Variants of a helical minibinder against a PadR family transcriptional regulator

The site on this PadR family transcriptional regulator mixes aromatic rings with polar and charged groups, spread over helices, loops and strands. A binder has to cover the greasy parts while repaying each polar group it buries for the water it loses.

The target sequence is MASERSDLLQGTLDMLVLKIVALEPAHGYGIAHRIQQISREVLQIQQGSLYPALHRLEKRGWLKADWRESETGRDAKFYSLTRLGRKQLESETANWARLSGAVELILKTAE

The starting binder, 65 residues long, is SLTPQERMRRTVATFERDFRRALAAGDQKAIWFAFEDAFSLAGLFPTKEQRTAVVDRIIEAAEAQ

The predicted pose of the binder on its target:
Amino acid sequence: MASERSDLLQGTLDMLVLKIVALEPAHGYGIAHRIQQISREVLQIQQGSLYPALHRLEKRGWLKADWRESETGRDAKFYSLTRLGRKQLESETANWARLSGAVELILKTAE
Amino acid sequence: SLTPQERMRRTVATFERDFRRALAAGDQKAIWFAFEDAFSLAGLFPTKEQRTAVVDRIIEAAEAQ
């Protein structure tokens, strides 16, 4: 089950993860924190959704990982965007723009 | 010395213990770090196949809760 505050479709979460990693390499907790911070806490990311998404995106070759020291001094798995991941992010961003624009047209239609 | 299979089982068991304790305590930060630690420990396995398999099992274990 998704979080009590808001649910993200799997595809939307994947797009946001790719976007955050494109800004800077990050580990899972850091990625979730940035999504929540940028969205001003409107989006709440659950561990049970995020970590499968990271694994899925890595298996697809859109993320790559290396292990390095995090801000806490512990080794953490950091993700960075691959060339294929950048292409996927561009595609997902364009698709979202088309979808969100269509939804806004419908919602703004006068009664 | 531990076989890769035994090391994998111990890694997953450590995650399960930490995750279950964090859930019982309602400690969201501990839940995040149970995943972070488990994913980091997967990096100690020498092959991509083993690292992928360990993470698969960690995700499966979390979903079983």

All structures and outcomes here are computed predictions, and none has been tested experimentally.

The binder's second helix lies against target Tyr29, Gln47 and Tyr51 and reaches the strand residues Trp67 and Arg74. Its third helix meets target Pro52, His55 and Lys59. Each design modifies the incumbent, the best design so far. Edited residues always belong to the binder, and the partners they touch belong to the target.

The first design changes Lys29 to Glu, Ser40 to Val and Gly43 to Ser, all in the second helix. Lys29 grazes Tyr29, Gly43 grazes Trp67, and Ser40 hydrogen-bonds to the Asp75 backbone and, through its own backbone, to Trp67. Predicted binding is improved, and this becomes the incumbent. Val40 trades those bonds for packing against Trp67 and Ala76, and binder Phe33 reaches Arg74. Extra packing may help, but no single edit can be credited.

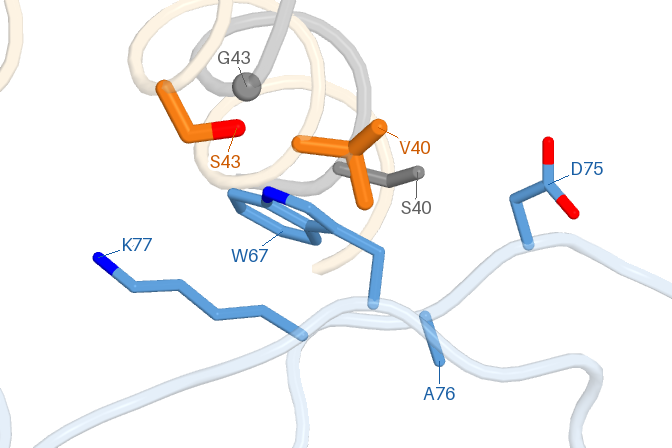
Ser40 to Val and Gly43 to Ser near target Trp67 and Ala76, with old side chains gray, new ones orange and target residues blue. In every panel, a dashed line is a polar contact in that particular model; only those that persist from model to model count as bonds in the text.

Next, Asp37, which forms a salt bridge with Arg74, goes to Glu. Predicted binding is much weaker. Glu37 finds no lasting partner, and neighboring binder Glu36 loses its bonds to His27 and the Gly28 backbone. The charge is conserved, so the extra methylene probably misplaces the carboxylate.

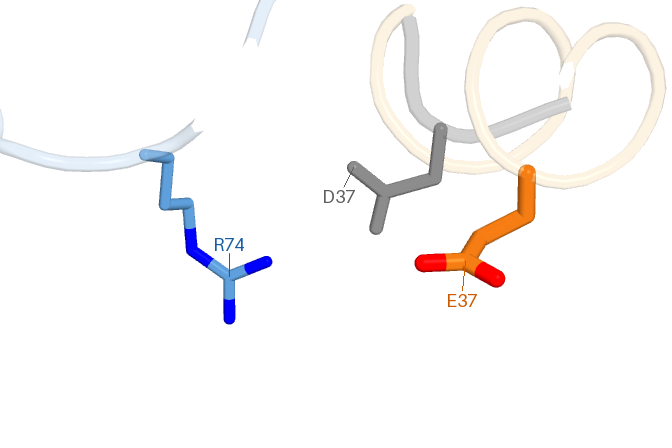
Asp37 to Glu beside target Arg74.

Ile31 to Val, Phe33 to Tyr and Phe39 to Tyr alter residues resting on Gln47, Arg74 and Tyr51, respectively. The design underperforms badly in silico. It has no reliable placement on the target, so contacts cannot say whether the lost methyl or an added hydroxyl is responsible.

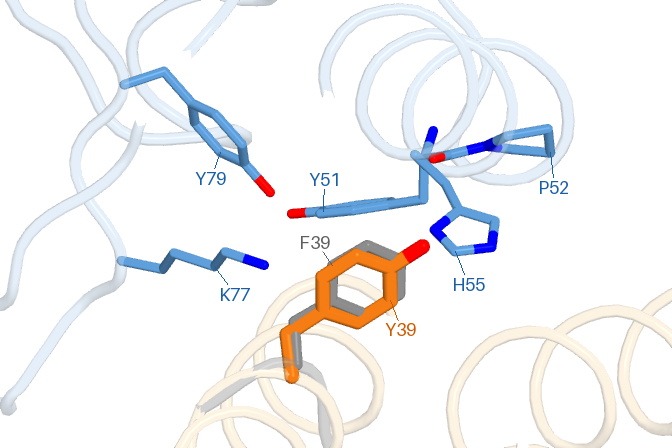
Phe39 to Tyr, overlaid on the incumbent's pose, near target Tyr51 and Lys77.

Glu36 to Lys comes with Phe39 to Arg. Glu36 hydrogen-bonds to His27, Tyr51 and the backbone of Gly28 and Tyr29, while Phe39 leans on Tyr51. Predicted binding is sharply reduced, and the pose becomes uncertain. Backbone amides at the start of a target helix suit a carboxylate, so lysine is a plausible mismatch, though Arg39 may also contribute.

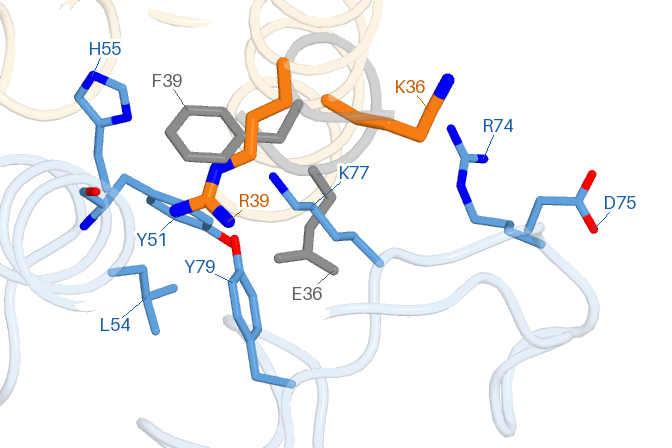
Glu36 to Lys and Phe39 to Arg, overlaid near target Tyr51 and Lys77.

Another design edits the same pair, Glu36 to Asp and Phe39 to Arg, and adds Ser43 to Asn at the edge of Trp67. Predicted binding is far weaker, with no dependable pose. Aspartate may be too short to reach glutamate's partners, but the accompanying edits prevent a clean reading.

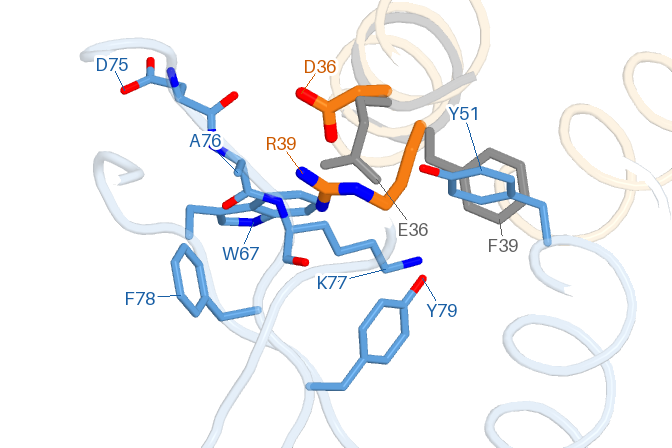
Phe39 to Arg and Glu36 to Asp, overlaid near target Tyr51 and Trp67.

Trp32 to Gly removes an indole that lies against Tyr29, Ala32, Gln47, Leu50 and Tyr51. Predicted binding is essentially unchanged. Gly32 only skims Gln47 and Tyr51, and binder Glu36 loses some bonds, while binder Gln28 gains hydrogen bonds to Gln46 and the Gln47 backbone. These may compensate, though they hardly explain tolerance of so large a deletion. The incumbent keeps Trp32.

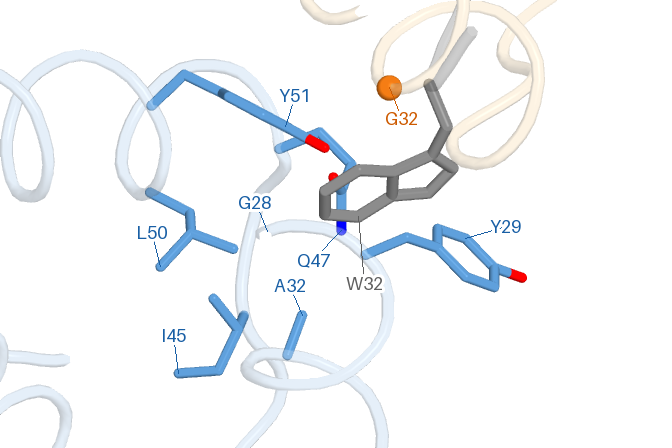
Trp32 to Gly among target Tyr29, Gln47 and Tyr51.

Glu36 to Lys is now paired with Thr52 to Asn, changing the partner of His27 and a third-helix residue that touches His55 and Lys59. This greatly underperforms in silico and cannot be placed confidently. Binder Phe39 is intact here, which strengthens the suspicion against the charge reversal.

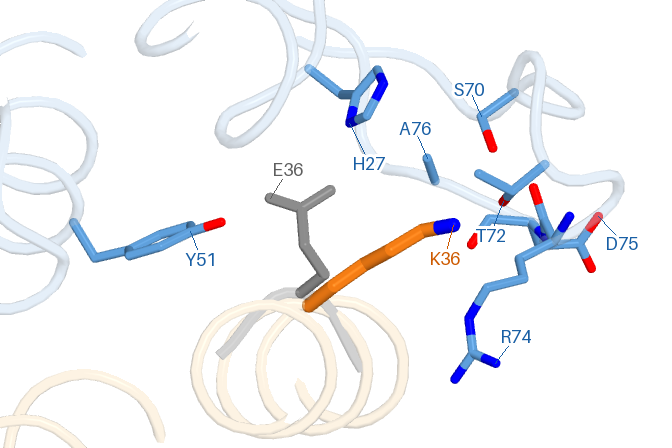
Glu36 to Lys, overlaid near target His27, Tyr51 and Arg74.

Val40 to Gly deletes the side chain lying on Trp67 and Ala76. Predicted binding is stronger, and Gly40 is carried forward. The backbones of binder Gly40 and Phe39 now hydrogen-bond to Trp67, and Phe39 also meets Lys77. The helix probably settles closer to the strand with no side chain in between.

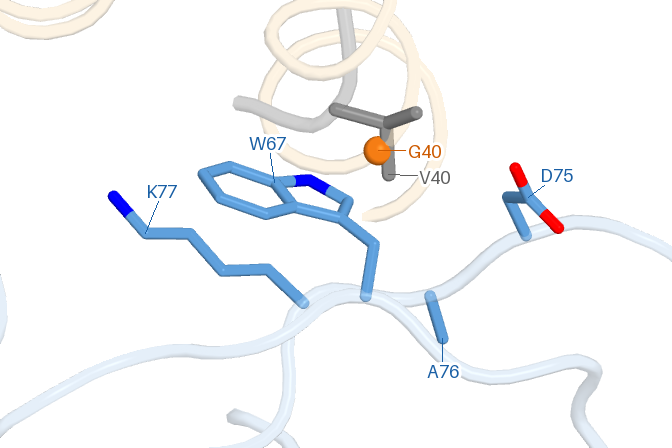
Val40 to Gly beside target Trp67 and Ala76.

Phe39 to Arg, on its own, replaces the ring that contacts Tyr51 and Lys77. Predicted binding is greatly reduced, and no trustworthy pose emerges. Arginine likely sacrifices aromatic packing while bringing positive charge up to a lysine.

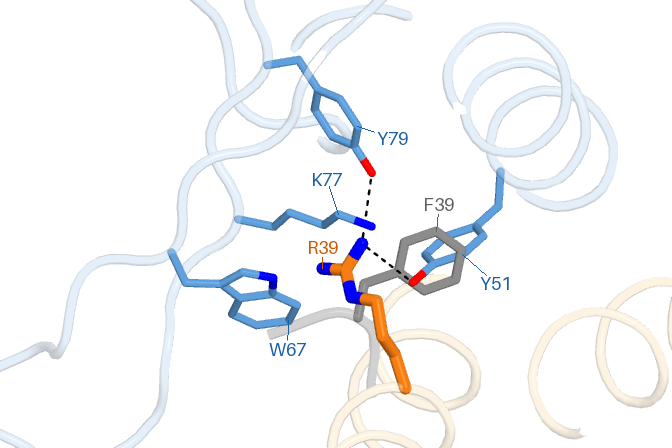
Phe39 to Arg near target Tyr51 and Lys77.

Leu44, a second-helix residue with no regular target contact, goes to Arg. The design falls far below the incumbent in silico. Arg44 lies on Trp67 and forms a salt bridge with Asp75, but at the helix's other end binder Gln28, Glu29 and Trp32 lose contacts. The new interactions may come at the price of a shifted helix.

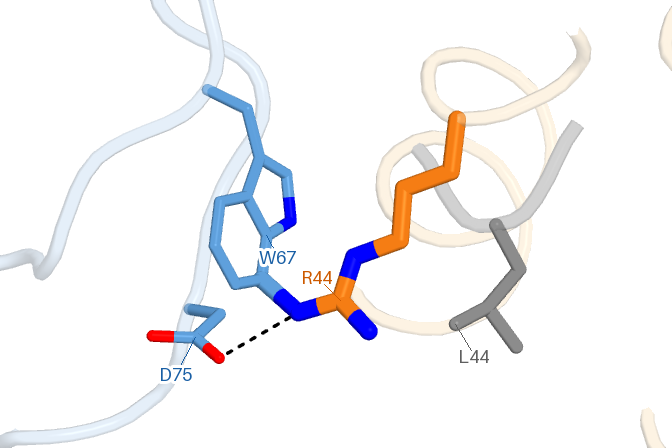
Leu44 to Arg beside target Trp67 and Asp75.

Glu36 to Ile and Val55 to Asp change the carboxylate bonded to His27 and Tyr51 and the third-helix valine against His55. Predicted binding is much weaker, leaving the pose unresolved. Isoleucine's side chain cannot hydrogen-bond, and aspartate puts charge into a packing contact, so either could be costly.

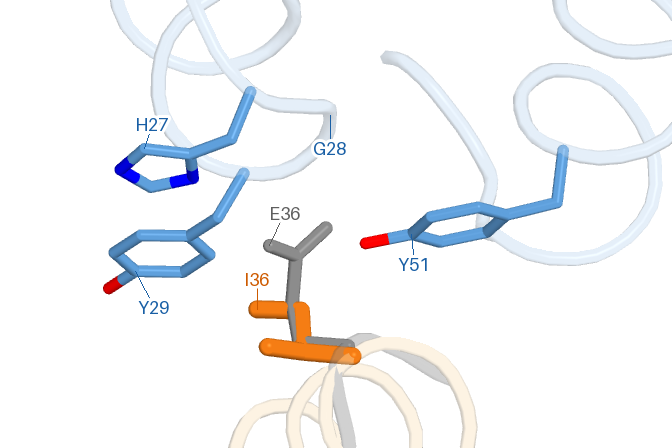
Glu36 to Ile, overlaid near target His27, Gly28, Tyr29 and Tyr51.

Ser43 to Gly is combined with Leu44 to Arg. Ser43 rests on Trp67 in the incumbent, while Leu44 has no steady partner. This design outperforms the incumbent in silico, and both edits are kept. Gly43 only brushes Trp67, and Arg44 makes no lasting contact. Since Arg44 alone fares poorly, Gly43 makes the difference in this context, perhaps by leaving the helix more room beside Trp67.

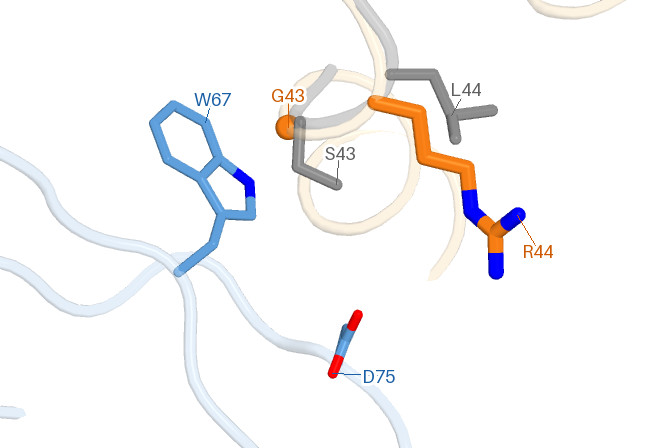
Ser43 to Gly and Leu44 to Arg near target Trp67 and Asp75.

Then come Ile31 to Val, Phe35 to Leu and Arg51 to Lys. Ile31 touches Gln47, Phe35 touches Gln47 and Tyr51, and Arg51 reaches Trp67 from the third helix. Predicted binding is markedly reduced. Each replacement keeps its partners, although binder Gln28 and Glu29 lose contacts. Smaller side chains may fit more loosely, but the contacts do not explain so large a drop.

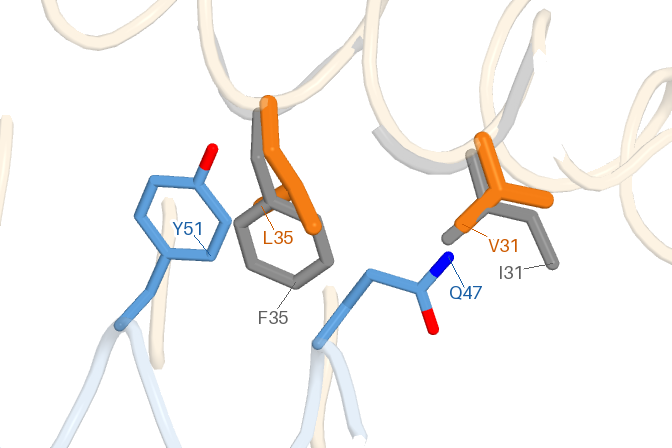
Phe35 to Leu and Ile31 to Val beside target Gln47 and Tyr51.

Gln28 to His and Gly40 to Tyr alter residues hydrogen-bonded to Gln47 and Trp67, respectively. In silico, the pair underperforms by a wide margin. His28 retains only the backbone bond. Tyr40 lies against Arg74 and Asp75 without the Trp67 bond, and binder Glu36 loses hold of Gly28. The bulky ring plausibly props the helix away, though its effect is not isolated.

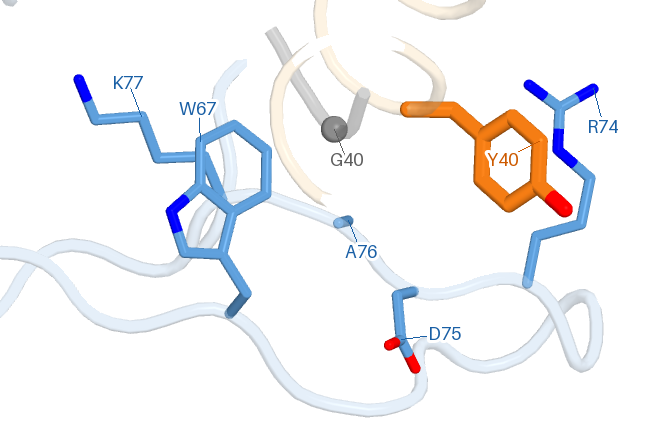
Gly40 to Tyr near target Trp67, Arg74 and Asp75.

Phe35 to Asp, Asp37 to Asn and Thr52 to Ser change the ring on Gln47 and Tyr51, the salt bridge to Arg74 and the contact with Lys59. Predicted binding is far weaker, with no credible placement. Losing aromatic packing and an ion pair together is a likely cause.

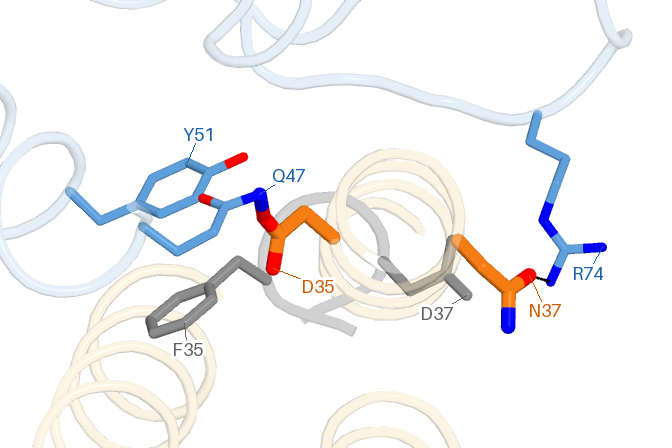
Phe35 to Asp and Asp37 to Asn near target Gln47, Tyr51 and Arg74.

Trp32 to Gly is next joined by Thr52 to His. The indole covers the patch around Tyr29, Ile45 and Leu50, and Thr52 touches Lys59. Predicted binding is reduced. Gly32 barely reaches Gln47 and Tyr51, and His52 just grazes Glu58. Because Gly32 is tolerated in an earlier incumbent, the cost may come from His52 or from the changed background.

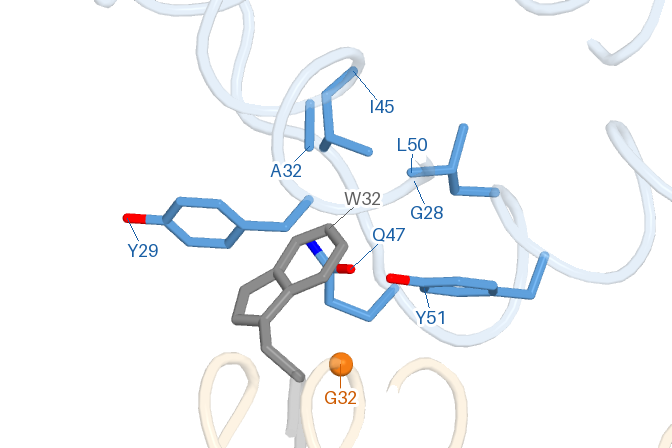
Trp32 to Gly among target Tyr29, Ile45, Leu50 and Tyr51.

Glu36 to Tyr and Arg51 to Asn replace the carboxylate at the Gly28 and Tyr29 backbone and the side chain on Trp67. The design underperforms severely in silico, and its pose is uncertain. A phenol is probably a poor substitute for a compact, charged acceptor, and Asn51 may fall short of Trp67.

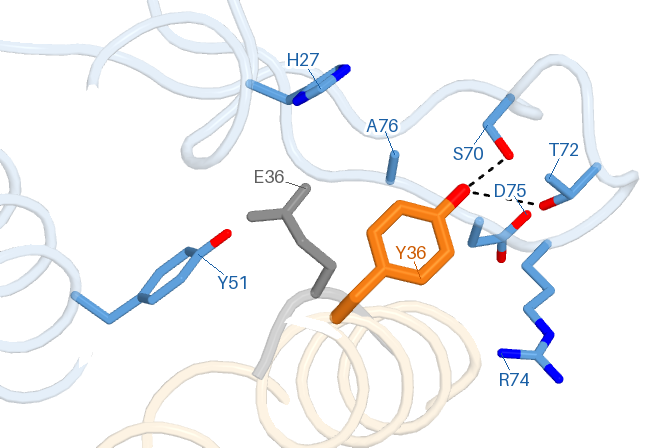
Glu36 to Tyr, overlaid near target His27, Tyr51 and Arg74.

Glu36 to Ile with Gly40 to Asn changes that same carboxylate and the glycine bonded to Trp67. Predicted binding is greatly reduced, without a reliable pose. Lost hydrogen bonds and crowding near the strand could both contribute.

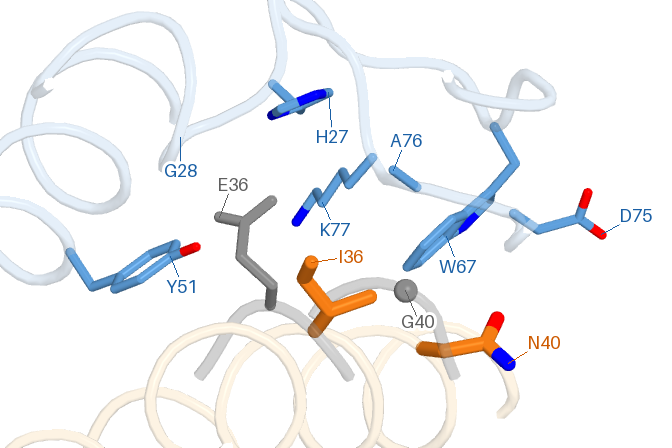
Glu36 to Ile and Gly40 to Asn near target His27, Tyr51 and Trp67.

The best design overall is the one that combines Ser43 to Gly with Leu44 to Arg, and its predicted binding is much stronger than the start's. Its net edits are Lys29 to Glu, Ser40 to Gly and Leu44 to Arg, since position 43 is back to glycine.

Its sequence is SLTPQERMRRTVATFERDFRRALAAGDQEAIWFAFEDAFGLAGRFPTKEQRTAVVDRIIEAAEAQ

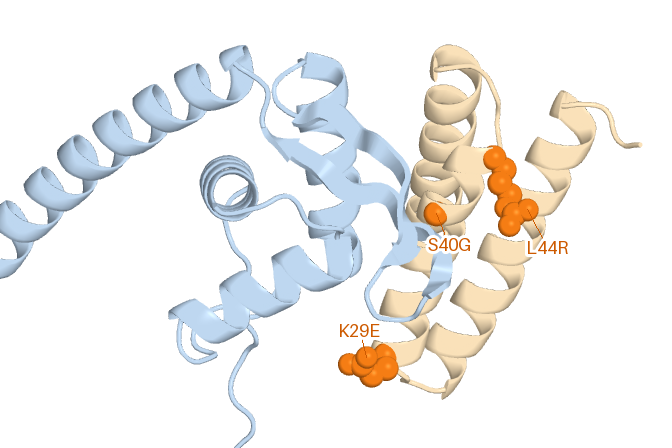
The final complex, with the target pale blue, the binder pale orange and side chains that differ from the start as orange spheres.

The predictions favor a second helix that offers Glu36 to target His27, Tyr51 and the backbone of Gly28 and Tyr29. Every design replacing it fares far worse, though always alongside other edits. Single edits support the short carboxylate of Asp37 at target Arg74, the ring of Phe39 against target Tyr51 and Lys77, and Gly40 beside target Trp67. Binder Arg44 is favored only with Gly43.

Binder Ile31, Trp32 and Phe35 supply hydrophobic cover around target Gln47 and Tyr51, although Trp32 is dispensable in one background. On the third helix, the modelled interface keeps Arg51 on target Trp67, and Thr52, Val55, Asp56 and Ile59 along target Pro52, His55 and Lys59, none of them tested alone. The predictions argue against positive charge at binder positions 36 and 39, a longer acid at 37, and bulk at 40, where the helix meets the target's strands.